# Mutating an antibody Fv against an ASCH domain-containing protein

Target, an ASCH domain-containing protein: MMKHEMKLNNGPFKNIKNGTKTIELRLNDEKRQLLKIKDLIEFTNRETLEQLLVEIENLYHYPSFEELYKHFDKVAMGYKEDEGADPKDMEEYYSKEEQEKYGVLGIEIKKVR

Starting Fv, numbered sequentially along each chain: VH: QVQLVQSGAEVKKPGSSVKVSCKASGGSLSDFFLSWVRQAPGQGLEWMGWIPPFDDRTNYAQKFQGRVIITADESSNTAYMELNSLKSEDTAVYYCAKRPIPTRENRNKGRTHALDIWGQGTMVTVSS VL: DIVLTQTPLSLPVSLGDQASISCRSSQSLLDSDGNTFFHWYLQKPGQSPKLLIYKVSNRASGVPDRFSGSGSGTDFTLKISRVEAEDLGVYFCSQSDKDFRATFGAGTKLELK

Structure prediction before any mutation:
Amino acid sequence: MMKHEMKLNNGPFKNIKNGTKTIELRLNDEKRQLLKIKDLIEFTNRETLEQLLVEIENLYHYPSFEELYKHFDKVAMGYKEDEGADPKDMEEYYSKEEQEKYGVLGIEIKKVR
Amino acid sequence: QVQLVQSGAEVKKPGSSVKVSCKASGGSLSDFFLSWVRQAPGQGLEWMGWIPPFDDRTNYAQKFQGRVIITADESSNTAYMELNSLKSEDTAVYYCAKRPIPTRENRNKGRTHALDIWGQGTMVTVSS
Amino acid sequence: DIVLTQTPLSLPVSLGDQASISCRSSQSLLDSDGNTFFHWYLQKPGQSPKLLIYKVSNRASGVPDRFSGSGSGTDFTLKISRVEAEDLGVYFCSQSDKDFRATFGAGTKLELK
Repeated sequence: MMKHEMKLNNGPFKNIKNGTKTIELRLNDEKRQLLKIKDLIEFTNRETLEQLLVEIENLYHYPSFEELYKHFDKVAMGYKEDEGADPKDMEEYYSKEEQEKYGVLGIEIKKVR
Repeated sequence: QVQLVQSGAEVKKPGSSVKVSCKASGGSLSDFFLSWVRQAPGQGLEWMGWIPPFDDRTNYAQKFQGRVIITADESSNTAYMELNSLKSEDTAVYYCAKRPIPTRENRNKGRTHALDIWGQGTMVTVSS
Repeated sequence: DIVLTQTPLSLPVSLGDQASISCRSSQSLLDSDGNTFFHWYLQKPGQSPKLLIYKVSNRASGVPDRFSGSGSGTDFTLKISRVEAEDLGVYFCSQSDKDFRATFGAGTKLELK
């Protein structure tokens, strides 16, 4: 069991804290390739510096966010119910070339009790 | 309105290093990518690399790979560019510049990929 | 790597003239989503560059309507319908690639005759 440190913007951080977001979205880069089921992630809110501890319940690999988005409920990924989910939102963070190079990762998380 | 304010001019000897700071105000480093671009005297603009707002992953131009280190300190809302093994050819004005990330409300209009706000620049002179 | 070639490198004008600056890309900038991330920046004497036009033809905030951008694929043009003194400086074309890397043209100096 390993503890990983990761950062989140305020919006996603609050959604994990309140339990509506259970899937975190990242590239499967070198740092994320170290993640294993049952490892811990300590998220730091980039704005407030508040921290939140979660456990990895599952890891889902896909070739792109376009493909990943087909497999998860949008609220679980951090969208509001009245909001359209668009994988192009992730392209503003992770380019198509980066996604092709590394693949993408859905990280299913649960708050530590 | 976001502003980017950079550290003052520096004079360096060949073989040394320089570390230029870029402090954001009126907004958070968590809201945008930060690029560094340099301009040698009388020359054009040369992109050096970027750092994303939510991750430590950097992307550097091949020319600077192994010599440049771009970092961010969210607690001070300040980014840094360190250039090592300085040569006289590194004499330039160094700019930080932001690429905004659109909100979901503004996703189509805000997907510009342009550098919309630039710092004032930091002159780095490398001479013996 | 994408190369942007600007012409002319120097453009002497009288105030009130129409001005036209060209930029040619070594490869098409039309991406698979139908976007063209091609931009113009103006660097006035003693100042940092400022975004003028983004995505070929969209004026940045506060940019007067005498500036217009056009083009597609590999060929792009910036036009100034009536040059004013505040328009003098160096104009750079730029593109953002699929990794969000920027490249720039060599610049066109707009200067008084």

None of these binders has been made or tested; all structures and binding effects are predictions.

## Step 1: heavy-chain P52L, T103G, K109F and D116N

Problem: Classify this variant as affinity-enhancing, affinity-reducing or neutral relative to its parent sequence, the starting Fv.

Solution: Strongly affinity-reducing, by prediction. None of the original residues holds a steady target contact, and the variant cannot be placed reliably, so contacts do not explain the loss. Altered CDR-H2 or CDR-H3 shape is one possibility. The parent sequence changes only when a step improves on it, so it stands.

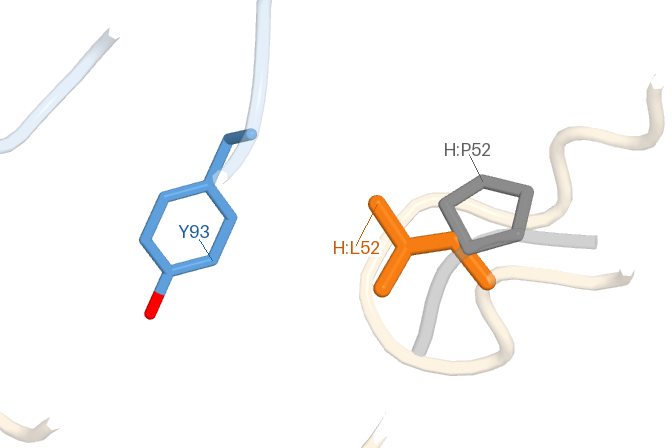
Heavy-chain P52L near target Y93, with the old side chain gray, the new one orange and the target blue. These views use one predicted model apiece and draw its polar contacts as dashes; some don't hold up in repeat predictions, and the text doesn't count them.

## Step 2: heavy-chain R111Y

Problem: How should R111Y rank against the parent sequence in binding the target?

Solution: Far below it in predicted binding. This CDR-H3 arginine forms salt bridges with target D86, D89 and E92 and rests against K88 and E92. Neutral tyrosine cannot pair charges with that acidic cluster, which probably explains why no dependable complex emerges.

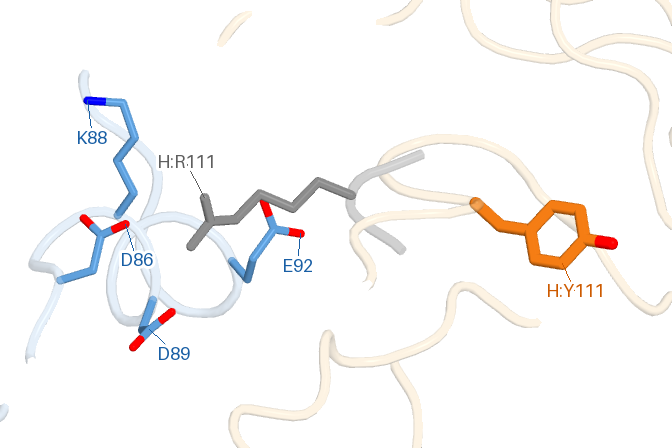
Heavy-chain R111Y, overlaid on the parent pose, with target D86, K88, D89 and E92.

## Step 3: heavy-chain R99M

Problem: Could R99M give the binder a tighter hold?

Solution: No, the predicted hold is much looser. In CDR-H3, R99 pairs with the carboxylate of target E92 and hydrogen-bonds to its backbone. Methionine is long but offers neither a charge nor a side-chain donor, a likely cause, although its own position is uncertain.

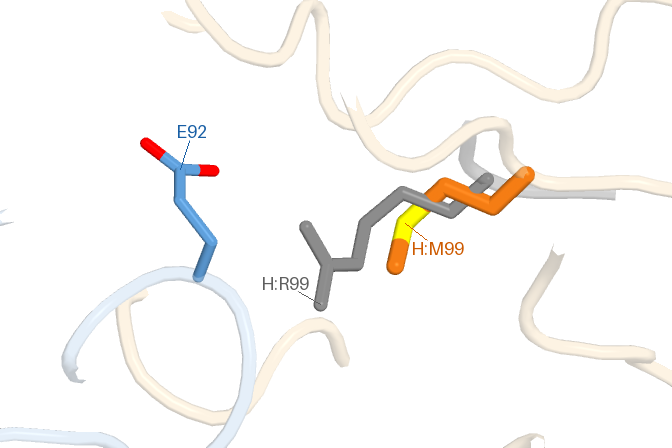
Heavy-chain R99M beside target E92.

## Step 4: light-chain D99Y

Problem: Would D99Y bind any differently from the parent sequence?

Solution: No, essentially no differently, as modelled. The CDR-L3 aspartate hydrogen-bonds to target S95 but lies against the similarly charged E97. Tyrosine gives up that bond and leans on target E97 and E98. Gains and losses may cancel, and the mutation is not kept.

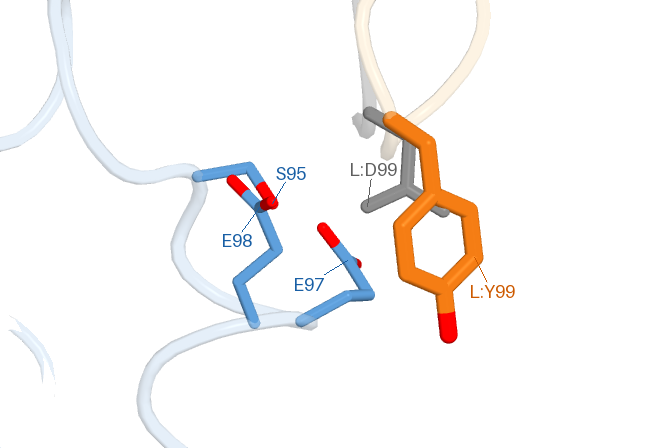
Light-chain D99Y with target S95, E97 and E98.

## Step 5: heavy-chain S30N, F54A, D55N and R104Y

Problem: Is this combination affinity-enhancing, affinity-reducing or neutral?

Solution: It is predicted to be affinity-reducing. In the parent sequence, heavy-chain S30 meets target N9 and R46, while heavy-chain F54 covers target Y93 and Y94. Heavy-chain D55 and R104 form salt bridges with target R32 and E83, respectively. Removing aromatic packing and charge pairs plausibly hurts, but the variant's geometry is unresolved and no mutation can be singled out.

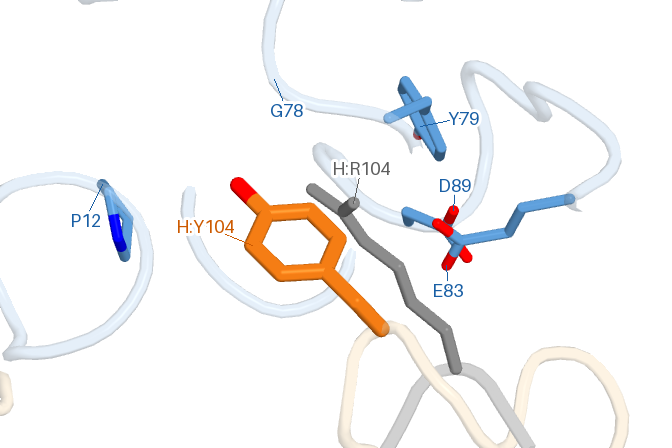
Heavy-chain R104Y, overlaid on the parent pose, with target G78, Y79, E83 and D89.

## Step 6: light-chain S32T

Problem: Where should S32T rank against the parent sequence?

Solution: About level in computed binding. Serine and threonine at this CDR-L1 position both hydrogen-bond to target K96. The hydroxyl survives and the added methyl seems to matter little, so serine stays.

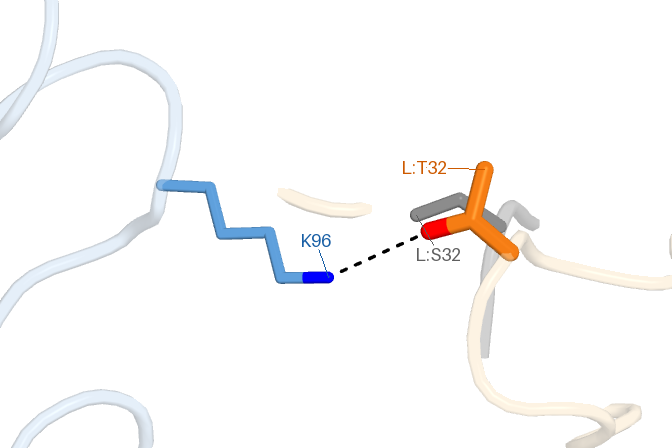
Light-chain S32T beside target K96.

## Step 7: light-chain D99E

Problem: Could D99E tighten the hold on the target?

Solution: No, the predicted hold stays similar. The longer glutamate loses the hydrogen bond to target S95 and still sets a negative charge against E97. That bond alone therefore seems to contribute little. Aspartate remains.

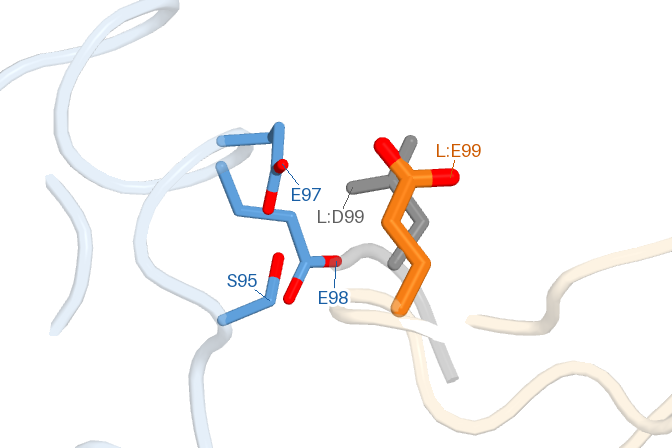
Light-chain D99E with target S95, E97 and E98.

## Step 8: heavy-chain F33W, F54L, R104Y and H113Y

Problem: Would these mutations leave the Fv binding any differently?

Solution: Yes, far more weakly, according to the prediction. Heavy-chain F33 and F54 originally lie against target Y93, heavy-chain R104 pairs with target E83, and heavy-chain H113 hydrogen-bonds to target E92. Resized hydrophobic groups or lost polar contacts could be responsible; with simultaneous changes and no trustworthy structure, the cause stays open.

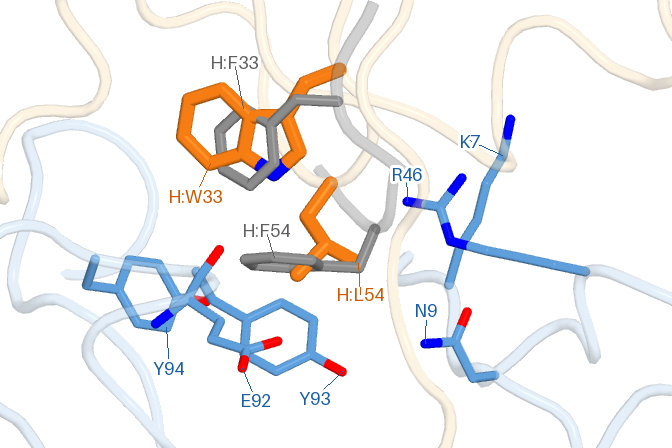
Heavy-chain F54L and F33W near target R46, E92, Y93 and Y94.

## Step 9: light-chain D99N

Problem: Classify D99N as affinity-enhancing, affinity-reducing or neutral.

Solution: Affinity-enhancing in the model. Asparagine keeps aspartate's size and its hydrogen bond to target S95, while replacing the repulsion with target E97 by a hydrogen bond. Neither tyrosine nor glutamate achieves that combination, which may explain the difference. A salt bridge also appears between heavy-chain D56 and target K31. D99N joins the parent sequence.

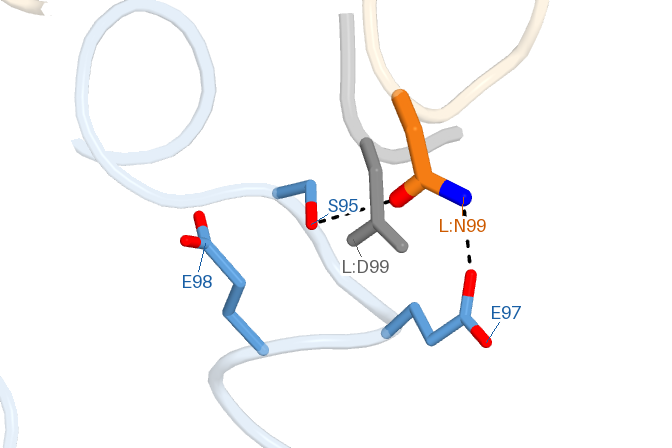
Light-chain D99N with target S95, E97 and E98.

## Step 10: heavy-chain R107L

Problem: How should R107L rank against the updated parent sequence?

Solution: Far below it in expected affinity. This CDR-H3 arginine reaches the backbone of target G84 and pairs with D89, whereas leucine makes no lasting contact. The salt bridge from heavy-chain R104 to target E83 also disappears, suggesting that R107 helps seat the surrounding loop.

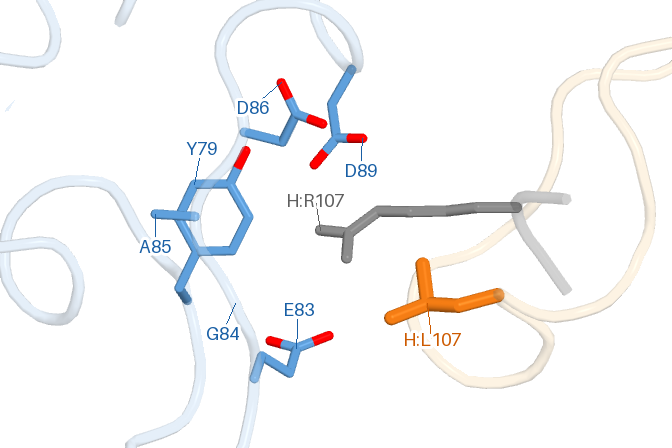
Heavy-chain R107L with target E83, G84, D86 and D89.

## Step 11: heavy-chain I101D

Problem: Could I101D give a tighter hold?

Solution: No, a much looser hold is predicted, with no well-defined complex. The CDR-H3 isoleucine sits against target Y93. Aspartate probably sacrifices that hydrophobic contact while bringing negative charge toward an already acidic surface.

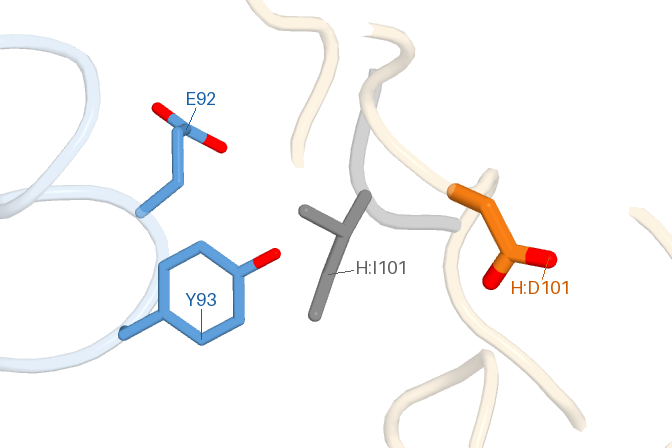
Heavy-chain I101D, overlaid on the parent pose, with target E92 and Y93.

## Step 12: heavy-chain R107H and R111H

Problem: Would this pair bind any differently from the parent sequence?

Solution: Yes, much more weakly, as computed. Together these arginines engage target G84, K88, D89 and E92. Histidine is shorter and mostly uncharged at neutral pH, so it probably cannot sustain their salt bridges. The variant's own contacts cannot be assigned with confidence.

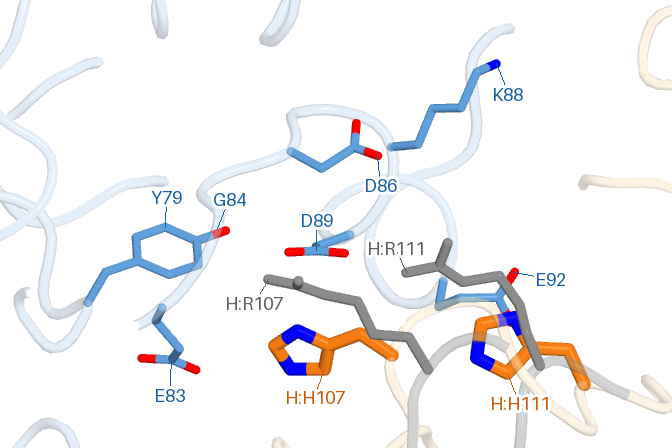
Heavy-chain R107H and R111H with target G84, D86, K88, D89 and E92.

## Step 13: heavy-chain P102A and light-chain D97L

Problem: Classify this pair as affinity-enhancing, affinity-reducing or neutral.

Solution: Strongly affinity-enhancing, by prediction. Heavy-chain A102 still touches target E92 and adds a backbone hydrogen bond to it, plausibly because alanine has the amide hydrogen that proline lacks. Light-chain position 97 has no steady target contact before or after, but could influence CDR-L3 shape or overall charge.

Elsewhere, light-chain D31 gains a salt bridge with target K96, light-chain N99 now bonds to target E97 through backbone, and heavy-chain P53 loses its hydrogen bond to target R46. Credit cannot be divided between the mutations, and both are carried forward.

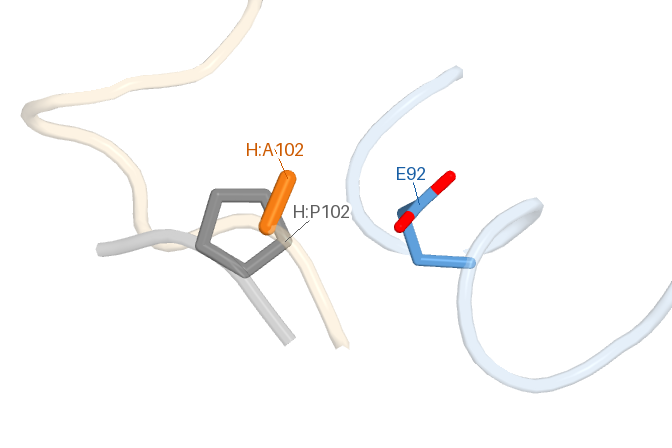
Heavy-chain P102A beside target E92.

## Step 14: heavy-chain F33L, P52M, P53T and H113R

Problem: How should this variant rank against the parent sequence?

Solution: Above it in predicted binding. Heavy-chain L33 and T53 give up their predecessors' contact with target Y93, the threonine only grazing target R46, but heavy-chain M52 now reaches that tyrosine. Heavy-chain R113 trades histidine's hydrogen bond to target E92 for a salt bridge with E91, despite the nearby positive K96.

Heavy-chain D55 also gains contacts with target K31 and Y94, while light-chain N99 loses its bond to target S95. Repacking and the new charge pair may both help, though neither is isolated. All four mutations enter the parent sequence.

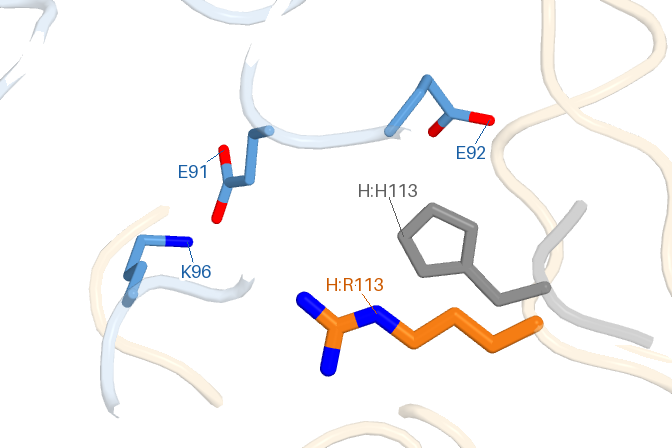
Heavy-chain H113R with target E91, E92 and K96.

## Step 15: heavy-chain R107T and G110S, light-chain N99Q and F100L

Problem: Could these mutations tighten the binder's hold?

Solution: No, the modelled hold is far looser. Heavy-chain T107 loses arginine's links to target G84 and D89, and heavy-chain position 110 makes no steady contact either way. Light-chain Q99 preserves the contacts with target E97, but light-chain L100 touches only target S95, where phenylalanine also spans Y93 and Y94. Losing the arginine is a likely contributor, given step 10, and reduced packing may add to it.

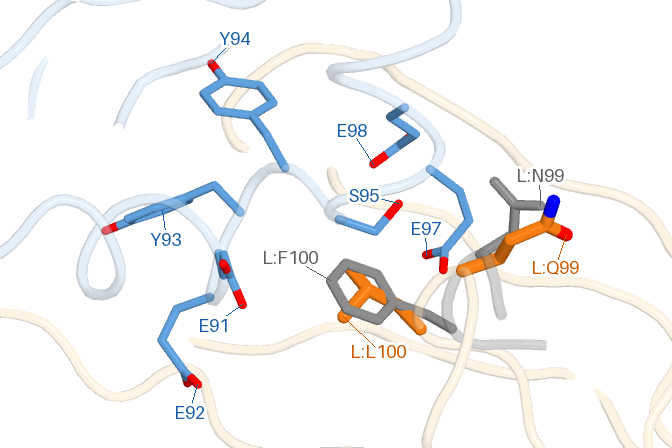
Light-chain F100L and N99Q with target Y93, Y94, S95 and E97.

## Step 16: heavy-chain M52H and R111Y

Problem: Would these mutations leave the Fv binding any differently?

Solution: Yes, it is expected to bind more weakly. Heavy-chain H52 stays against target Y93 and adds a hydrogen bond to its backbone. Heavy-chain Y111 still rests on target K88 and E92 but lacks the salt bridges to D86 and D89. As in step 2, tyrosine appears unable to replace the charge, though histidine's separate effect is unknown. Neither mutation is kept.

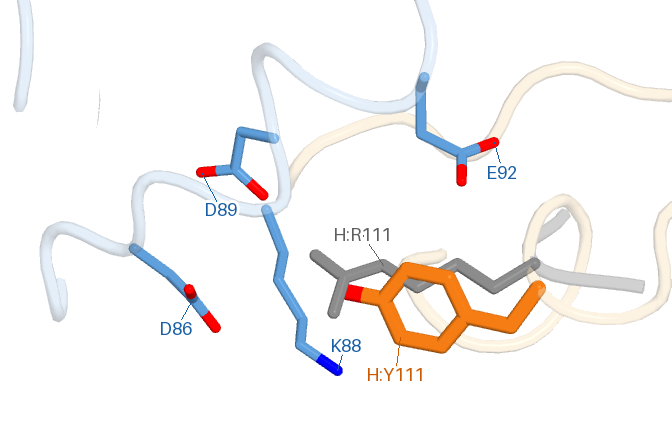
Heavy-chain R111Y with target D86, K88, D89 and E92.

## The resulting design and what the target wants

The best design comes from step 14 and is predicted to bind far better than the start. It carries heavy-chain F33L, P52M, P53T, P102A and H113R, with light-chain D97L and D99N.

Final sequence: VH: QVQLVQSGAEVKKPGSSVKVSCKASGGSLSDFLLSWVRQAPGQGLEWMGWIMTFDDRTNYAQKFQGRVIITADESSNTAYMELNSLKSEDTAVYYCAKRPIATRENRNKGRTRALDIWGQGTMVTVSS VL: DIVLTQTPLSLPVSLGDQASISCRSSQSLLDSDGNTFFHWYLQKPGQSPKLLIYKVSNRASGVPDRFSGSGSGTDFTLKISRVEAEDLGVYFCSQSLKNFRATFGAGTKLELK

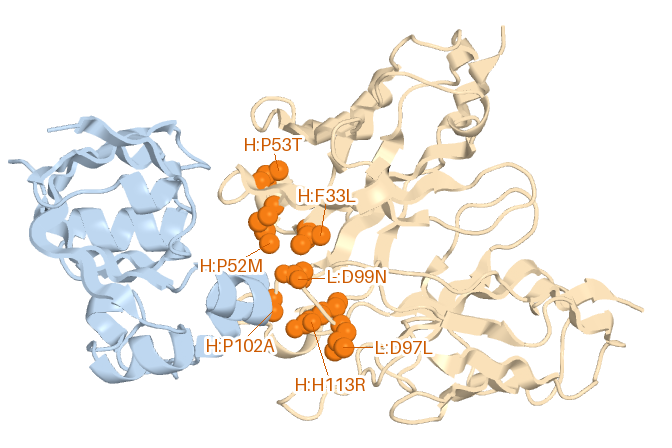
The final complex, with the target pale blue, the binder pale orange and side chains that differ from the start as orange spheres.

Above all, the predictions favor an arginine-rich CDR-H3 facing the target's acidic E83, D86, D89, E91 and E92. Single mutations support arginine at heavy-chain 99, 107 and 111; the case at 104 and 113 rests on contacts and combined changes.

Around target Y93, they favor hydrophobic side chains, most clearly heavy-chain I101, accompanied by heavy-chain M52 and F54 and light-chain F100. They also favor heavy-chain A102, whose backbone can bond to target E92, together with light-chain L97. Beside target E97, the small neutral amide of light-chain N99 is preferred.

Acidic residues sit opposite the target's basic patches in the model: heavy-chain D55 meets target R32, heavy-chain E74 meets target K7 and R46, and light-chain D31 and D33 meet target K96.

The predictions argue against replacing the contacting CDR-H3 arginines with neutral residues or histidine, placing an acid at heavy-chain 101, or assuming that loop residues without target contacts are free to change.